The target is a helix-turn-helix protein from Alicyclobacillus.

Target sequence: MKLSLNVPVVKQFMQKKGWNERDLARHMGISYTTVYRAMRGQRGVGGLFVKKLMCVVGGDLALDDVVIDVTLLPGGNEIQDKG

Starting nanobody, numbered sequentially along the chain: QVQLVESGGGLVQPGGSLRLSCAASGSISNDKGMGWYRQAPGKQRELVAHIVGRRLTNYADSVKGRFTISRDNAKNTVYLQMNSLKPEDTAVYYCNEGPADIKEAIRLGGSEYYSWGQGTQVTVSS

All structures and effects described here were computed with a structural model, and none has been verified by measurement.

## Step 1: Asn30Leu

The Asn30Leu variant's predicted grip on the target was about as tight as before. In CDR1, Asn30 had hydrogen bonded through its backbone to target Asn6 and through its side chain to the backbone of target Asp64. Leucine, with no polar side-chain group, kept only the Asn6 bond, suggesting that the other added little. The starting design was retained.

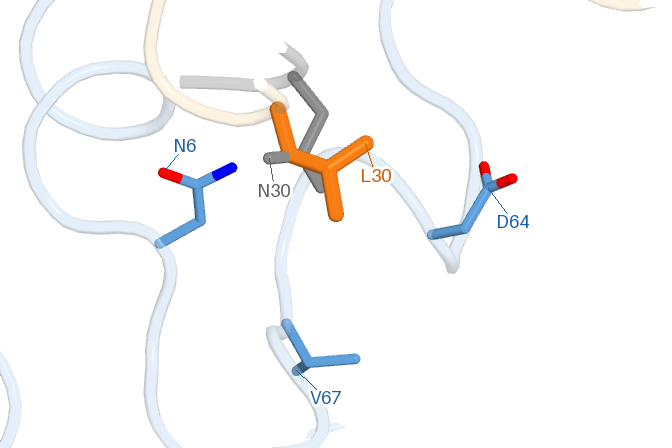
Asn30Leu near target Asn6, Asp64 and Val67, with the old side chain gray, the new one orange and target residues blue. Only one of the repeated predictions is pictured each time, with dashes for its possible hydrogen bonds; the description keeps to bonds found in a majority of the models.

## Step 2: Ile102Leu

The mutation modeled here was Ile102Leu, in CDR3, and it appeared to leave binding essentially unaffected. Isoleucine had rested against Gln12 and Gln15 on a target helix and made a backbone hydrogen bond to Gln12. Leucine lost the packing but preserved the bond, so the packing was probably dispensable. The mutation was not kept.

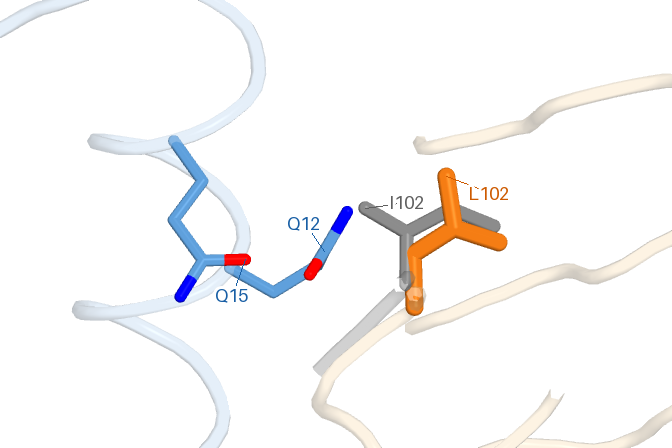
Ile102Leu beside target Gln12 and Gln15.

## Step 3: Arg54Ile

Arg54Ile was predicted to leave the nanobody about as able to bind. This CDR2 position traded a backbone hydrogen bond to target Asp65 for a main-chain bond with Asp60 and packing against Leu61 and Ala62, all in a target loop. Binder Arg55 gained a salt bridge to Asp60, while binder Val52 lost its packing on target Gln12. Gains and losses may have canceled, and Arg54 stayed.

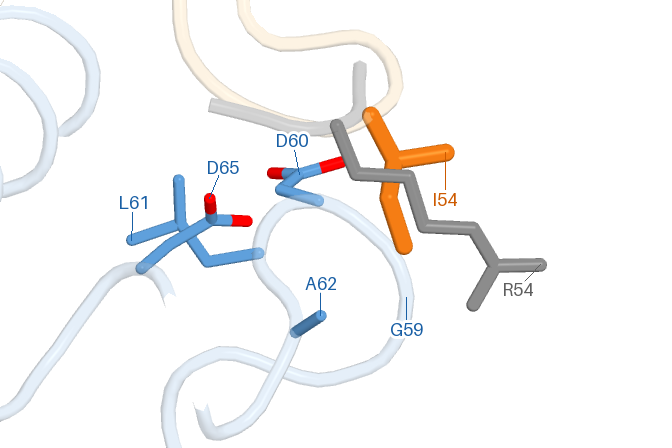
Arg54Ile with target Gly59, Asp60, Leu61, Ala62 and Asp65.

## Step 4: Arg55Glu

Relative to the best design so far, Arg55Glu gave a roughly equivalent predicted binder. Reversing a charge beside target Asp60 might seem costly, but this CDR2 residue bonded to Asp60 backbone to backbone, which glutamate did too. Charge apparently mattered little here, and the starting design remained in place.

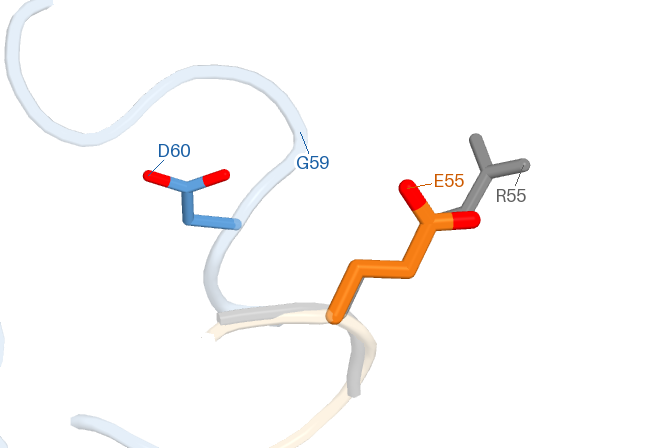
Arg55Glu next to target Gly59 and Asp60.

## Step 5: Asp101Ser

The Asp101Ser variant's computed grip was tighter than before. In CDR3, the aspartate had only grazed target Gln12 and Gln15, and serine grazed Gln12 alone. Binder Val52 also stopped packing against Gln12. These contacts do not explain the gain, though shedding a charge with no partner on the target may have helped. This became the best design so far.

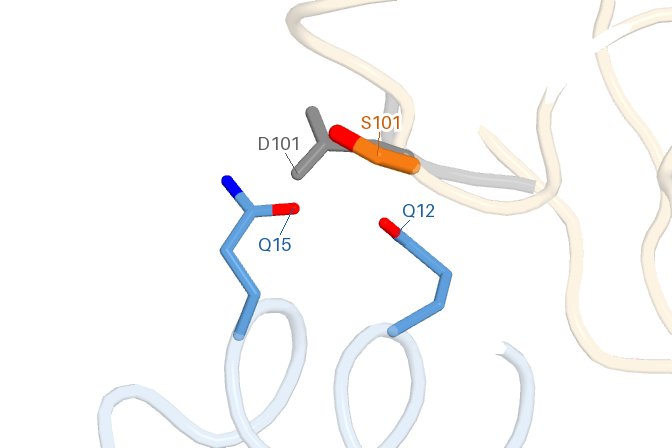
Asp101Ser near target Gln12 and Gln15.

## Step 6: Val52Pro

With Val52Pro modeled, binding appeared severely impaired. Val52, at the start of CDR2, had made a hydrophobic contact with Val9 on the target helix, and the variant could not be placed on the target with confidence. Proline restricts the backbone and lacks an amide hydrogen, so it may have distorted the loop. Valine was retained.

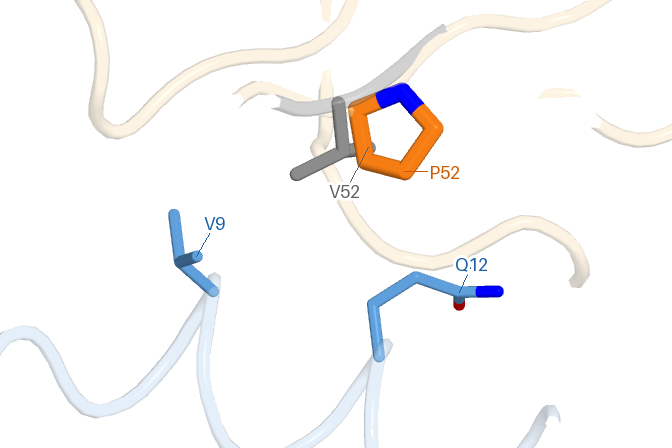
Val52Pro laid onto the earlier design's pose, with target Val9 and Gln12.

## Step 7: Arg55Lys, Ala100Ile, Ser101Asn

Arg55Lys, Ala100Ile and Ser101Asn together were predicted to leave the nanobody much less able to bind. In the best design so far, Arg55 lay against target Gly59 and Asp60 and hydrogen bonded to both backbones. In CDR3, Ala100 sat against target Pro8, and Ser101 brushed Gln12. No reliable binding arrangement emerged for the variant. Isoleucine may have been too bulky beside Pro8, but the three effects could not be separated, and all were discarded.

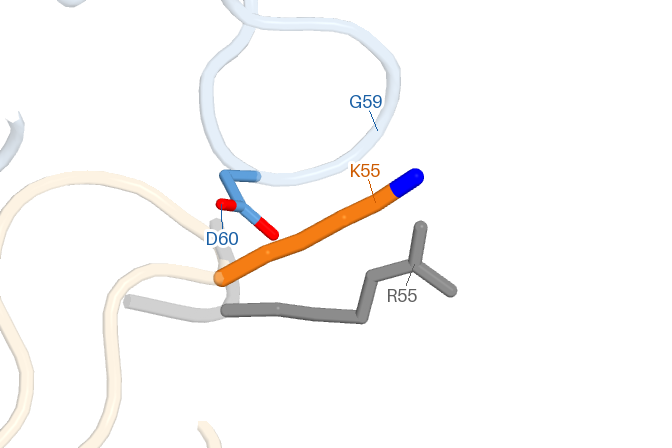
Arg55Lys beside target Gly59 and Asp60.

## Step 8: Ile102Val

Compared with the best design so far, Ile102Val made a better predicted binder. Valine, one carbon smaller, kept both the backbone hydrogen bond and the packing with target Gln12. The new contact was in CDR2, where binder Arg54 gained a main-chain bond with target Asp60. A small shift in how the nanobody sat could account for this. Val102 was carried forward with Ser101.

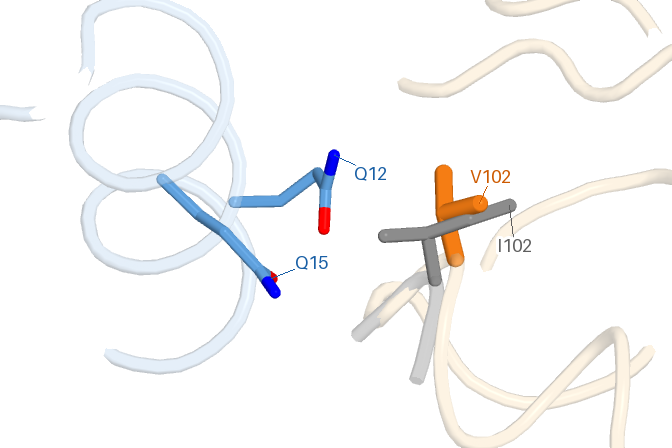
Ile102Val against target Gln12 and Gln15.

## Step 9: Arg55Lys, Asn58Ser, Val102Glu

The variant with Arg55Lys, Asn58Ser and Val102Glu had a tighter predicted grip. Lys55 gave up arginine's contacts with target Gly59 but kept the packing and main-chain bond with Asp60. In CDR2, Ser58 only skimmed target Gln12 and Lys16, as asparagine had. Glu102 lost valine's packing on Gln12 while retaining the backbone bond.

Binder Arg54 now packed against target Leu61, a plausible contribution, although no single mutation could be credited. All three entered the best design so far.

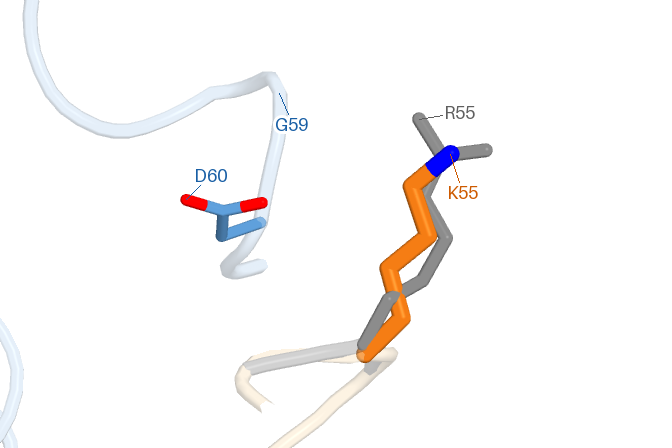
Arg55Lys with target Gly59 and Asp60.

## Step 10: Lys55Asp, Leu56Phe, Ser58Arg

Modeling Lys55Asp, Leu56Phe and Ser58Arg together suggested greatly weakened binding. Leu56, in CDR2, had nestled between Gln12, Phe13 and Lys16 of the target helix and Asp60 and Leu61 of the target loop. The variant had no dependable pose. Phenylalanine may have overfilled that space, and Arg58 could have repelled target Lys16. Asp55 put an acid beside target Asp60, though glutamate had been tolerated there earlier. None was kept.

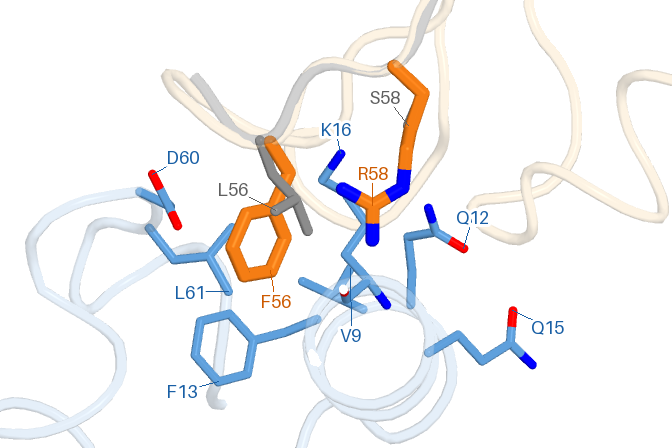
Leu56Phe and Ser58Arg laid onto the earlier design's pose, with target Val9, Gln12, Phe13, Gln15, Lys16, Asp60 and Leu61.

## Step 11: Asp31Arg, Arg54Gly, Glu102Leu

Asp31Arg, Arg54Gly and Glu102Leu were expected to leave the nanobody far less able to bind. In CDR1, Arg31 packed against target Pro8, where aspartate had only brushed Asn6, Pro8 and Val9. Gly54 kept the backbone bond to target Asp65 but had no side chain to cover Leu61, and Leu102 kept the bond to target Gln12.

Binder Ala100 also lost the packing it had acquired on target Val9. Reduced hydrophobic contact and a more flexible CDR2 are possible causes, and the set was dropped.

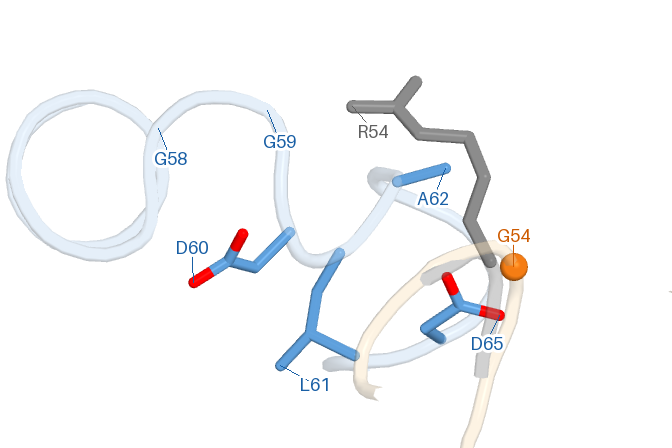
Arg54Gly near target Gly58, Gly59, Asp60, Leu61, Ala62 and Asp65.

## Step 12: Leu56Arg

Against the best design so far, Leu56Arg made a much poorer predicted binder. Leucine's packing between the target helix and loop gave way to a complex that could not be modeled confidently. A long, charged side chain probably suited the nonpolar Phe13 and Leu61 of the target poorly, especially with its Lys16 nearby. Leucine stayed.

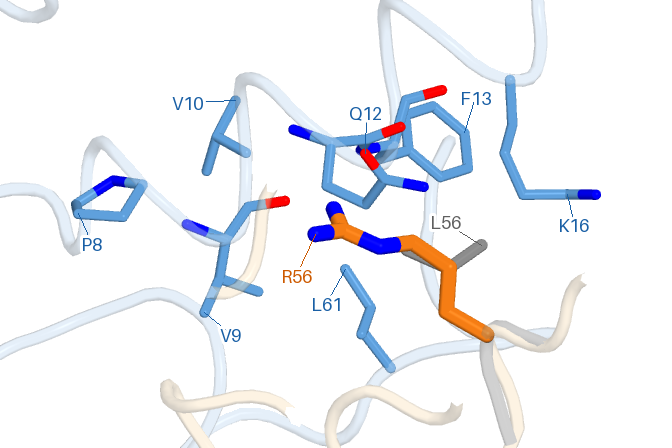
Leu56Arg laid onto the earlier design's pose, with target Pro8, Val9, Val10, Gln12, Phe13, Lys16 and Leu61.

## Step 13: Leu56Pro, Ser101Thr, Glu102Arg

With Leu56Pro, Ser101Thr and Glu102Arg, the computed grip was far looser. Ser101 had been at the edge of target Gln12 and Gln15, and Glu102 had bonded to Gln12 through its backbone, but the variant's placement was too uncertain to assign contacts. Proline would lack leucine's reach toward target Phe13 and Leu61 and would constrain CDR2. That made it a likely culprit, though the CDR3 mutations may have contributed. All were rejected.

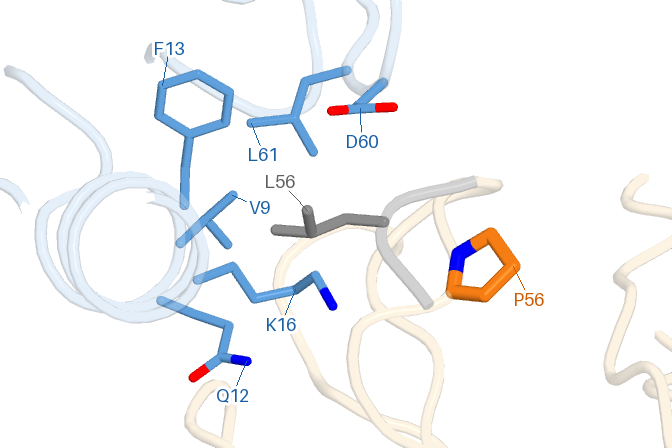
Leu56Pro laid onto the earlier design's pose, with target Val9, Gln12, Phe13, Lys16, Asp60 and Leu61.

## Step 14: Asn30Gly, Lys55Tyr, Ser58Asp

The next model combined Asn30Gly, Lys55Tyr and Ser58Asp, and binding appeared sharply reduced. Gly30 kept the bond to target Asn6 but lost the one to Asp64, while Tyr55 matched lysine's contacts with target Asp60. Asp58 gained a hydrogen bond to target Gln12, plus packing and a salt bridge with Lys16. Binder Arg54 formed a salt bridge with target Asp64.

However, as in step 11, Arg54's position lost its packing on target Leu61, and binder Ala100 lost Val9. Exposed polar contacts, which compete with water, may not have compensated. The mutations were not adopted.

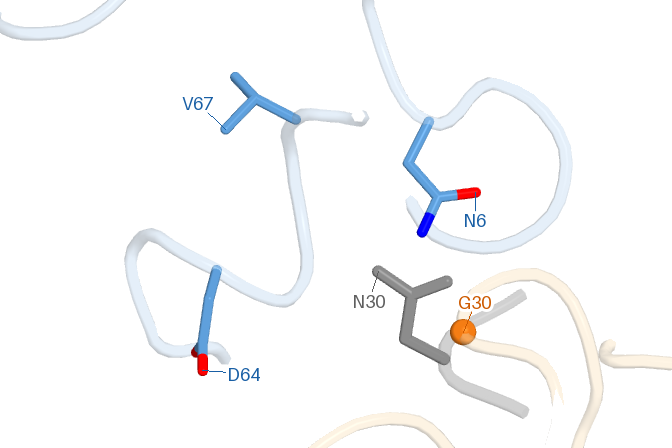
Asn30Gly near target Asn6, Asp64 and Val67.

## Step 15: Asn30Asp, His50Asp, Ala100Ile

Asn30Asp, His50Asp and Ala100Ile were predicted to leave the nanobody much less capable of binding, and no convincing pose was found. Asp30 could not donate asparagine's hydrogen bond and brought a negative charge toward target Asp64. His50, in CDR2, had no lasting target contact but may have supported the loop. Ala100 had fitted against target Pro8 and Val9, and isoleucine there again accompanied a large drop, without ever being tested alone. The set was discarded.

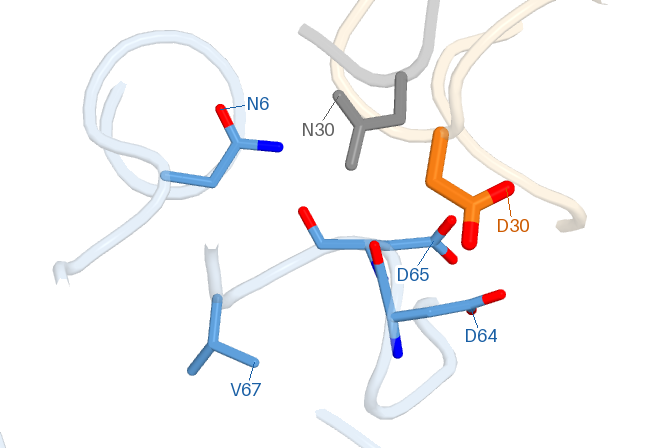
Asn30Asp laid onto the earlier design's pose, with target Asn6, Asp64, Asp65 and Val67.

## Step 16: Leu56Gly

Relative to the best design so far, Leu56Gly gave a far poorer predicted binder. It removed the side chain spanning the target helix and loop, and the model could not settle on a bound position. Since glycine adds neither bulk nor charge, leucine's own packing probably mattered, although added flexibility could also have hurt. Leu56 was retained.

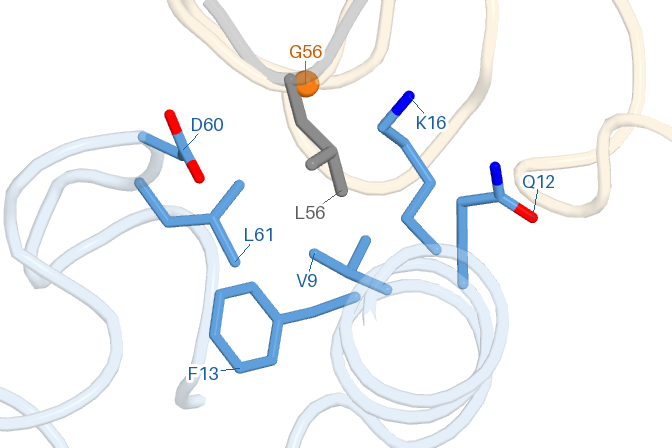
Leu56Gly laid onto the earlier design's pose, with target Val9, Gln12, Phe13, Lys16, Asp60 and Leu61.

## What the predictions favor

The best design overall came from step 9 and differed from the start by Arg55Lys, Asn58Ser, Asp101Ser and Ile102Glu. It was predicted to bind far better than the starting nanobody, with moderate confidence in its interface.

Final sequence: QVQLVESGGGLVQPGGSLRLSCAASGSISNDKGMGWYRQAPGKQRELVAHIVGRKLTSYADSVKGRFTISRDNAKNTVYLQMNSLKPEDTAVYYCNEGPASEKEAIRLGGSEYYSWGQGTQVTVSS

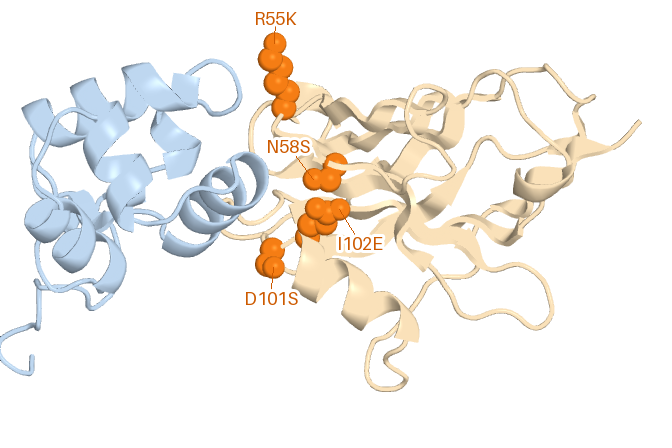
The whole final complex, with the target pale blue, the binder pale orange and side chains that differ from the start as orange spheres.

The predictions favored a medium-sized aliphatic anchor, binder Leu56, among target Gln12, Phe13, Lys16, Asp60 and Leu61. Every variant replacing it fared much worse. Around it, they favored binder Val52 against target Val9, the small Ala100 against Pro8 and Val9, and a side chain at 54 able to reach Leu61.

Most hydrogen bonds used the binder's backbone, linking its residue 30 to target Asn6, 54 to Asp65, 55 to Asp60, 57 to Lys16 and 102 to Gln12. This probably explains why binder positions 55 and 102 accepted quite different side chains. At 101, small, neutral serine was preferred to aspartate.

The models argued against proline at binder position 52 and against arginine or glycine at 56. Less directly, they also disfavored phenylalanine or proline at 56, extra bulk at 100, and gaining salt bridges at the expense of packing on target Val9 and Leu61.